# Pairing a minibinder with a strand of a Kingella barrel domain

A loop tyrosine stood out at this site, with side chains from neighbouring binder strands gathered against it. It belonged to the target, a transferrin-binding protein B C-lobe/N-lobe beta-barrel domain-containing protein from Kingella denitrificans. All structures and binding outcomes here were computer predictions, not measurements.

Target: MNLTAPSNRAHTATAQSFNSNTLDEIQVGSKTITVKYPNISTGAFTDITMLSSGTRIIASDSGLSYSRFGAYFGLDKTDAEIANGAQATPTNYLFSMGQVTTNMPTTGTAVYNGLSLGSSTGNLYERGTSTFNVDFGSKTISGTVTNDAYSADLRGTISGAAFSGAHNGVNMSGNFYGPNAAELGGVYNGTSNGKSVVGSFGAKR

Starting 71-residue minibinder: MEEEVEYEGRRFLVIEGRTYEGDNVIVNILVIYINDRGDKIVRLLRYEFPRDKELSIDDLKKIIKRVLEND

Predicted starting complex, target first:
């Protein structure tokens, strides 16, 4: 499963959550992009720039064992742009990926804490936090992502190992990852307090 | 090639990969360090050189300098 470009261009970032057999790379169109690099110290994020193209990836690095989330900003040309001598159209993806939970809990509650990446400008990403309350019996999830620029409340329902919902103008979707729903991650987009917002998050219990 | 390089009191990990194409070599260089925020910073640079070009420690420091100037 790979990231796909959005059909429009104004402040667009495509938000995707998917099952992945590896946390070490993402697929963007036909490209494979490595997101795991040697740790020379502990860090919350890896911030990757390909200086020849200006392509940038911000990906979660530590703290999660079964999932990864992040943002991709690409300035690479499409085949059509190359053929037409056009300038590159920026692409923006927010992603959540991992080993989707196969044996979901059916009772009980849990609190998940983690991190987030988000933007209200479409091209600058703020590091932030996330927290979620999950009720496996009622199949509900609610939480908050918070960064220096904004805070957004997220609400949804659980179906299998996935969740989705809309609340106060913000849509979210995601998955539980790892054994016994050890982790969760997802993406959101919408309008919060009159601002367009988009982001990704990852958390664990 | 993988080297730890000290530059201006900071530690950098530099990893080099080479692909030979005719009379040229494509050199992909990874520069990895920790920034002041505590994030792991990875910068990928791609150079094309004549086939016999080798990079000295001083060349690696110049590359690190360029990375820092763009961050």
């Amino acid at each position: 499963m790979n990231l796909t470009a959005p059909s429009n261009r104004a402040h667009t970032a495509t938000a995707q959550s998917f099952n992945s057999n590896t946390l070490d790379e993402i697929q963007v169109g036909s490209k494979t992009i490595t997101v795991k690099y040697p740790n020379i110290s502990t860090g919350a994020f890896t911030d990757i720039t390909m200086l020849s193209s200006g392509t940038r990836i911000i990906a979660s690095d530590s703290g999660l064992s079964y999932s990864r989330f992040g943002a991709y900003f690409g300035l690479d040309k499409t085949d059509a742009e190359i053929a037409n001598g056009a300038q590159a159209t920026p692409t923006n993806y927010l992603f959540s990926m991992g080993q989707v939970t196969t044996n979901m809990p059916t009772t009980g509650t849990a609190v998940y804490n983690g991190l987030s990446l988000g933007s209200s400008t479409g091209n600058l990403y703020e590091r932030g936090t996330s927290t979620f309350n999950v009720d496996f019996g009622s199949k509900t999830i609610s939480g908050t992502v918070t960064n220096d620029a904004y805070s957004a409340d997220l609400r949804g329902t659980i179906s299998g190992a996935a969740f989705s919902g809309a609340h106060n103008g913000v849509n979210m979707s995601g998955n539980f990852y790892g054994p016994n729903a050890a982790e969760l991650g997802g993406v959101y987009n919408g309008t919060s307090n009159g601002k367009s917002v988009v982001g990704s998050f990852g958390a664990k219990r | 090639m993988e080297e730890e390089v000290e530059y201006e009191g900071r530690r950098f990990l530099v990893i080099e990969g080479r692909t030979y194409e005719g009379d040229n070599v494509i050199v992909n260089i990874l520069v990895i360090y920790i920034n002041d925020r505590g994030d792991k910073i990875v910068r990928l640079l791609r150079y094309e050189f004549p086939r016999d070009k080798e990079l000295s420690i001083d060349d690696l420091k110049k590359i690190i300098k360029r990375v820092l100037e763009n961050d």

The binder's fourth strand paired with the target, with Lys40, Val42 and Leu44 making backbone hydrogen bonds along target Phe45 to Leu51. Binder Leu30, Ile32 and Val42 met the tyrosine, target Tyr37. Each trial modified the best design so far, called the working design, and only improvements were carried forward.

## Trial 1: D39I+K40L

D39I+K40L was predicted to diminish binding. Binder Asp39 and Lys40 had formed salt bridges with target Arg127 and Asp61, respectively. The variant could not be placed reliably, perhaps because hydrocarbon side chains offered neither charge a partner.

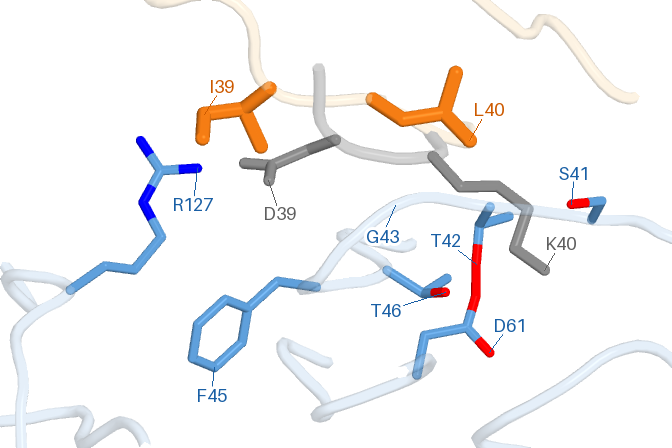
K40L+D39I, with old side chains in gray, new ones in orange and target residues, including Asp61 and Arg127, in blue. In every panel, a dashed line is a polar contact in that particular model; the text follows the consensus of the predictions, so the two can differ.

## Trial 2: L44A+L45F

Predicted binding diminished with L44A+L45F. Binder Leu44 had rested against target Met50, and binder Leu45 against target Leu51. Alanine shortened one side chain while phenylalanine enlarged the other, but without a dependable bound structure neither could be blamed.

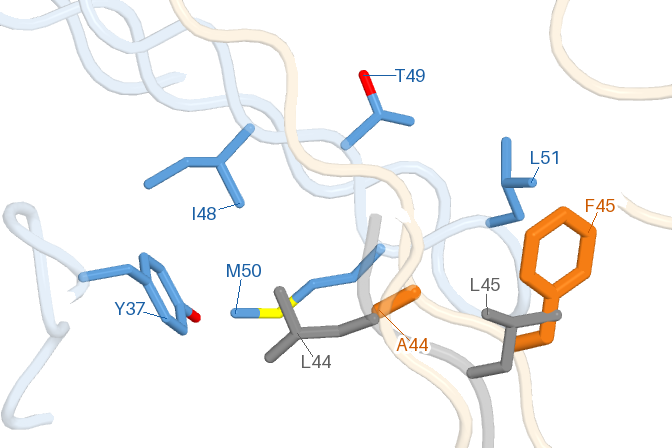
L44A+L45F beside target Ile48, Met50 and Leu51.

## Trial 3: Y33E+K40Y+L45F

Together, Y33E+K40Y+L45F were expected to diminish binding, and their new contacts were uncertain. Binder Tyr33 had only grazed target Ile40, and binder Leu45 had met target Leu51. Removing binder Lys40's charge and its hydrogen bonds to the target loop was one plausible cost.

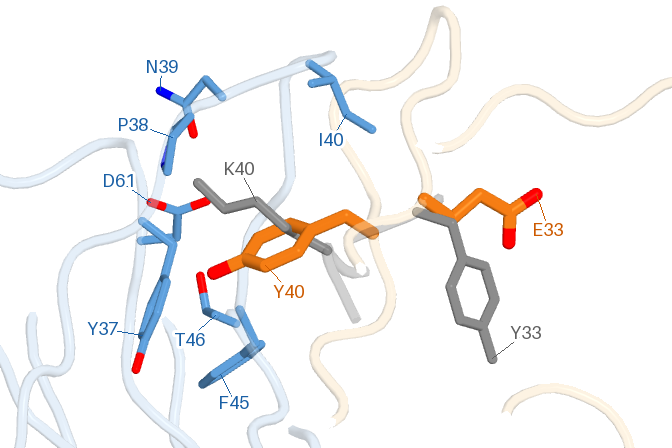
K40Y+Y33E, overlaid on the earlier design's pose, near target Tyr37, Ile40 and Asp61.

## Trial 4: L30M+K40I+R43G

L30M+K40I+R43G diminished modelled binding and left the binder's placement unresolved. Methionine replaced a leucine touching target Tyr37, while the other substitutions removed the charges paired with target Asp61 and Asp47. Flexible glycine may also have loosened the strand.

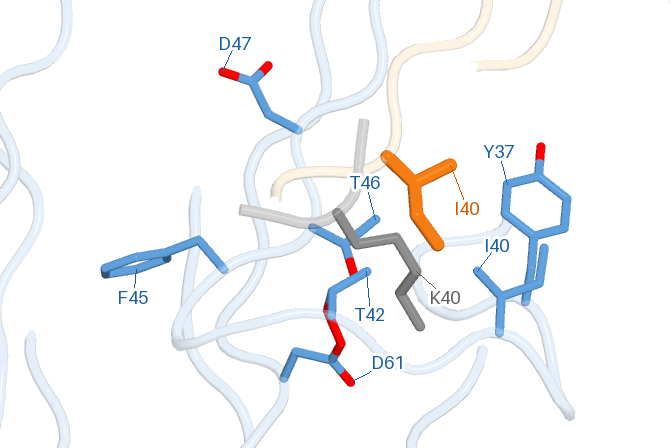
K40I near target Thr46, Asp47 and Asp61.

## Trial 5: D39L+V42W

With D39L+V42W, binding was predicted to diminish, and no trustworthy complex emerged. Binder Val42 had fitted against target Tyr37 and Ile48, where tryptophan may have been too bulky. Leucine also could not keep the salt bridge to target Arg127.

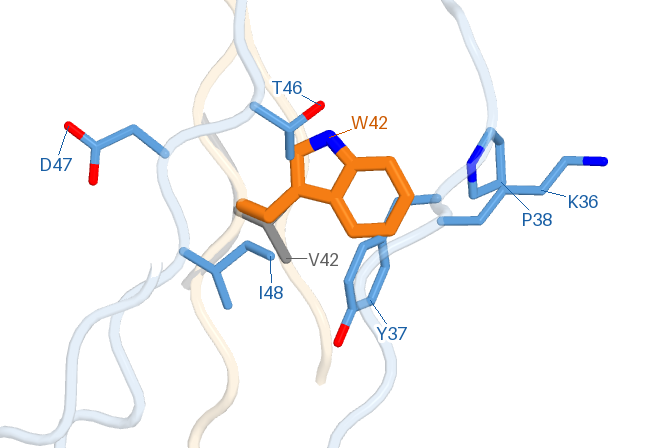
V42W, superimposed on the earlier design's pose, beside target Tyr37 and Ile48.

## Trial 6: L30P+I41N+L44P

The prediction for L30P+I41N+L44P was diminished binding. Binder Leu30 and Ile41 had contacted target Tyr37 and Asp47, while binder Leu44's backbone had bonded to target Thr49 and Leu51. The new geometry was uncertain, but proline lacks an amide hydrogen and probably disrupted strand pairing.

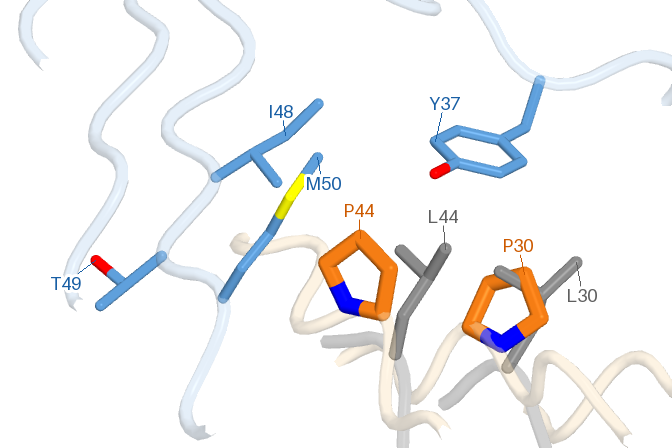
L44P+L30P near target Tyr37, Thr49 and Met50.

## Trial 7: I41V+V42A

I41V+V42A was computed to diminish binding, with no convincing docked arrangement. Both substitutions trimmed side chains, the first beside target Asp47 and the second against target Tyr37 and Ile48. Alanine may have left a gap, and it favors strands less than valine does.

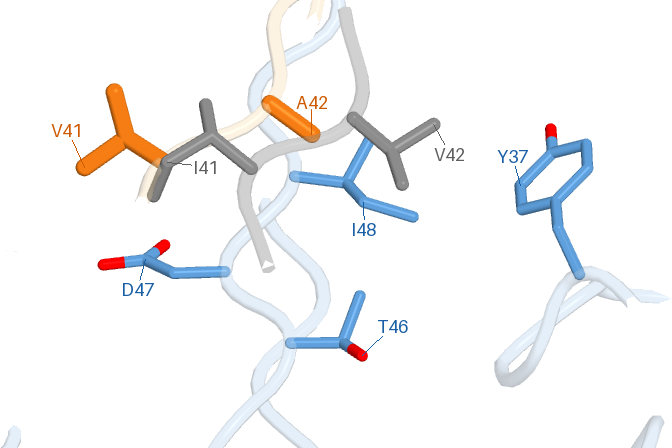
V42A+I41V beside target Tyr37, Asp47 and Ile48.

## Trial 8: K40R+R43Y

Expected binding diminished under K40R+R43Y, and the resulting contacts could not be trusted. Tyrosine could not reproduce binder Arg43's salt bridge with target Asp47. Arginine preserved binder Lys40's charge, though its broader tip might have fitted poorly near target Asp61.

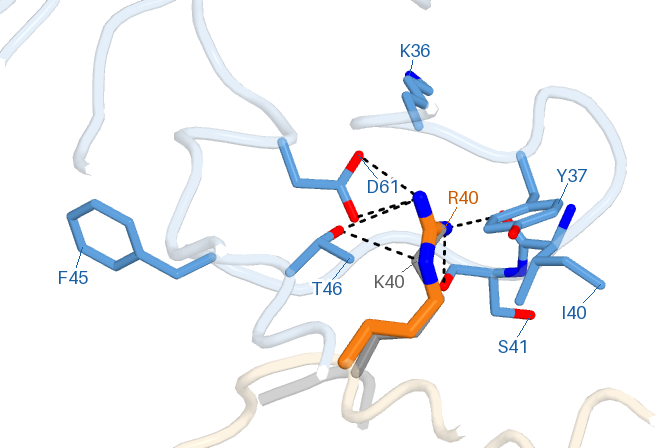
K40R among target Tyr37, Thr46 and Asp61.

## Trial 9: R11K+E69D

R11K+E69D was predicted to boost binding and became the working design. Neither binder position, 11 on the second strand or 69 on the helix, touched the target consistently before or after. The contacts did not explain this gain.

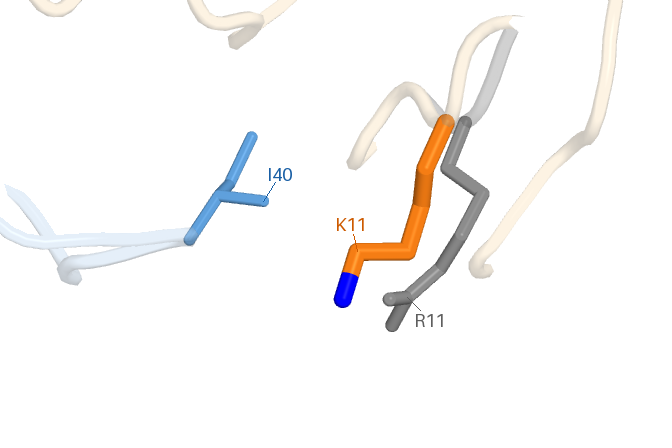
R11K shown with target Ile40.

## Trial 10: K40N+R43M+L44Y

K40N+R43M+L44Y diminished predicted binding. Backbone pairing survived: binder Asn40 also hydrogen-bonded to target Ile40's backbone, binder Met43 lay against target Thr49 and Leu51, and binder Tyr44 still met target Met50. The salt bridges to target Asp61 and Asp47 disappeared, however, suggesting that packing could not replace complementary charge.

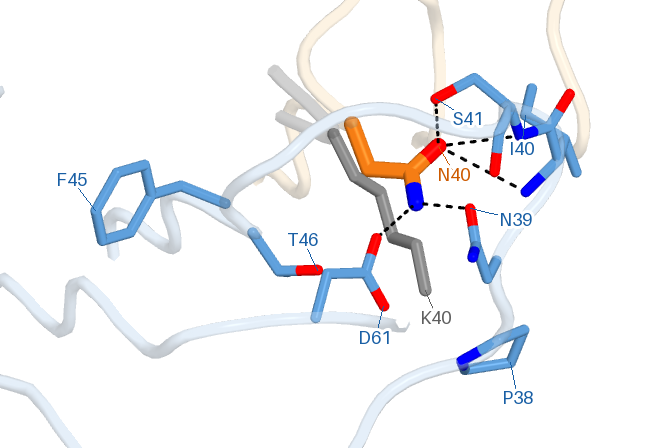
K40N near target Asn39, Ile40, Thr46 and Asp61.

## Trial 11: I32T+Y33F+L44F

I32T+Y33F+L44F was predicted to diminish binding sharply, leaving no credible binding mode. Binder Ile32 had leaned on target Ile40, which binder Tyr33 only brushed. A smaller, polar threonine may have weakened that hydrophobic patch, or phenylalanine may have fitted poorly beside target Met50, although tyrosine had kept that contact.

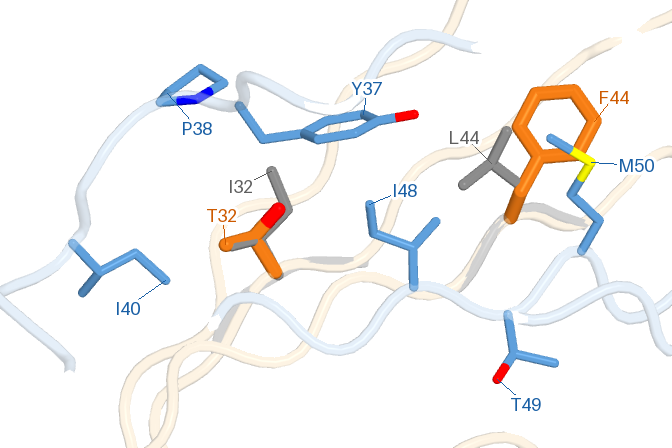
L44F+I32T, laid over the earlier design's pose, near target Tyr37, Ile40 and Met50.

## Trial 12: I41N+R46E+L60Y

I41N+R46E+L60Y boosted computed binding, and all three substitutions were kept. Binder Asn41 touched target Asp47 more lightly than isoleucine had, and binder Arg43 lost its hydrogen bond to target Thr49. Binder strand position 46 and helix position 60 had no lasting target contact in either form, so the gain went unexplained.

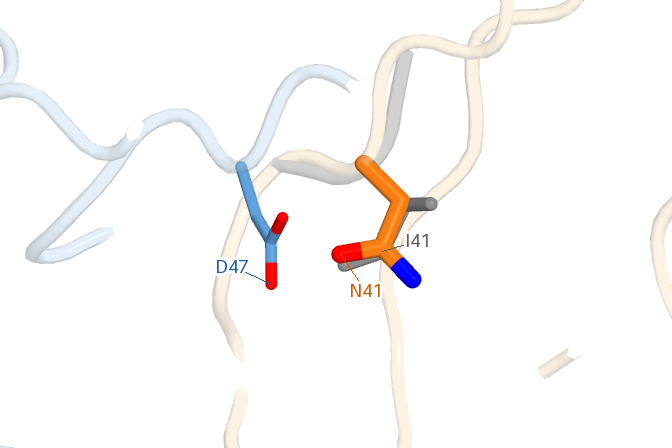
I41N beside target Asp47.

## Trial 13: L30E

L30E alone was predicted to boost binding and joined the working design. Glutamate merely skimmed target Tyr37, where leucine had packed. Binder Leu13 gained contact with target Asn39, and binder Lys40 with target Ile40, but that lysine lost hydrogen bonds to target Pro38 and Asn39, and binder Ile34 left target Ser41. This mixed rearrangement offered no clear mechanism.

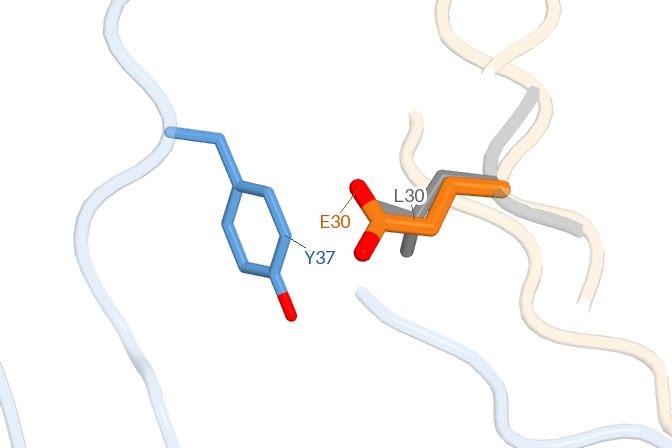
L30E beside target Tyr37.

## Trial 14: N41V+Y60L

Modelled binding diminished with N41V+Y60L. Valine, like asparagine, scarcely reached target Asp47, and binder position 60 still lacked a stable target contact. Binder Arg43 regained its hydrogen bond to target Thr49, so the contacts gave no reason for the decline.

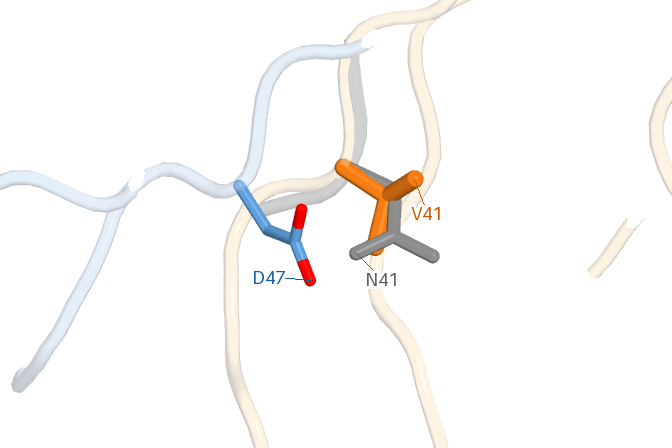
N41V next to target Asp47.

## Trial 15: I15T+R37L+N41Q

I15T+R37L+N41Q was expected to diminish binding. In the binder's loop, leucine removed a like charge near target Arg127 but hardly touched that residue. Binder Thr15 lost a faint contact with target Asn39, while binder Gln41 settled against target Asp47.

Binder Arg43 lost its salt bridge to that aspartate, and binder Asp39 its packing against target Phe45. These losses may have outweighed new contacts from binder Ile32 and Leu44 to target Tyr37 and Ile48.

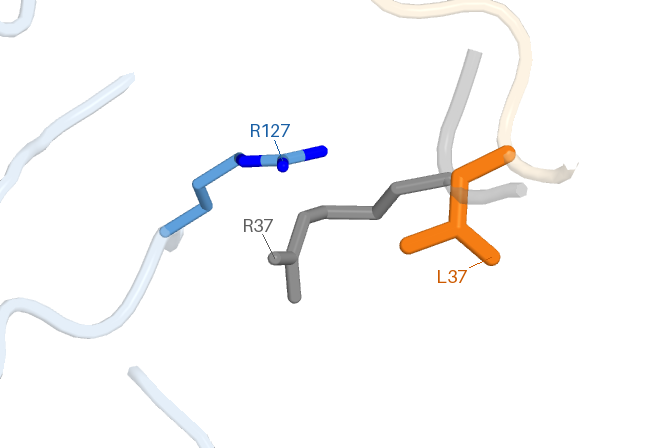
R37L beside target Arg127.

## Trial 16: E4I+R37Y

E4I+R37Y was predicted to boost binding and was carried forward. Binder Tyr37 lay against target Arg127 as arginine had, plausibly relieving repulsion while keeping the packing that leucine had largely lost. Binder Leu13 shifted from target Asn39 to Pro38, which binder Ile32 also met, and binder Ile34 regained target Ser41. Position 4 on the binder's first strand made no persistent target contact either way, but its contribution was not isolated.

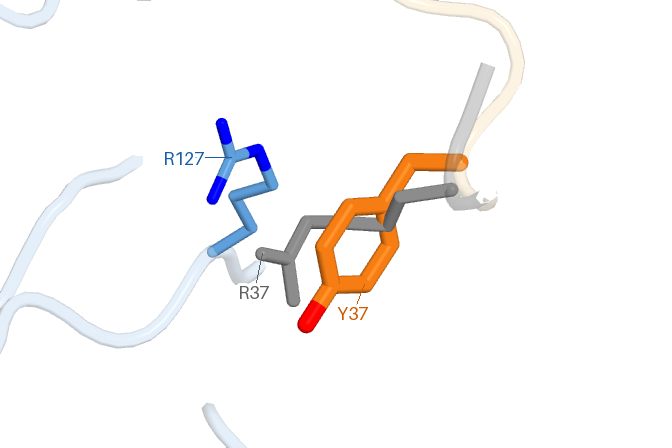
R37Y beside target Arg127.

## What this target wants from a binder

The best design combined E4I+R11K+L30E+R37Y+I41N+R46E+L60Y+E69D, which together were predicted to boost binding greatly over the start, in a confidently modelled interface.

Final sequence: MEEIVEYEGRKFLVIEGRTYEGDNVIVNIEVIYINDYGDKNVRLLEYEFPRDKELSIDDYKKIIKRVLDND

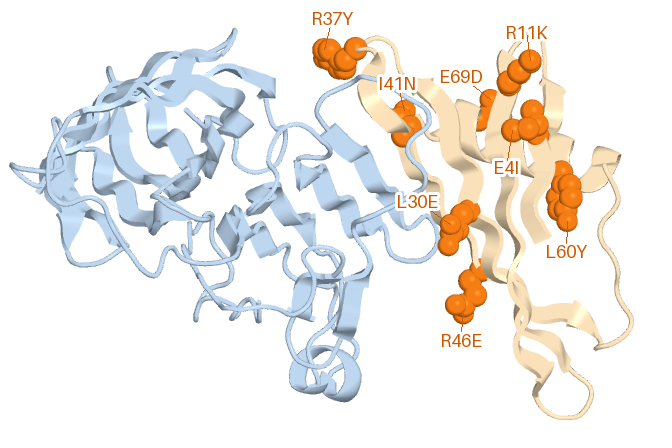
The whole final complex, with the target pale blue, the binder pale orange and side chains that differ from the start as orange spheres.

The predictions favored an intact binder strand paired along target Phe45 to Leu51, with complementary charges: binder Asp39 for target Arg127, binder Lys40 for target Asp61, and binder Arg43 for target Asp47. They also favored aliphatic packing, with binder Val42 against target Tyr37 and Ile48, binder Leu44 and Leu45 against target Met50 and Leu51, and binder Leu13, Ile32 and Ile34 along the target loop around Pro38 and Ile40.

Glutamate was preferred to leucine at binder position 30. A neutral aromatic at binder position 37 and asparagine at 41 were favored only alongside other substitutions. The predictions argued against combinations that removed the salt bridges, put proline or glycine into the pairing strand, or resized binder Ile32, Val42 or Leu44.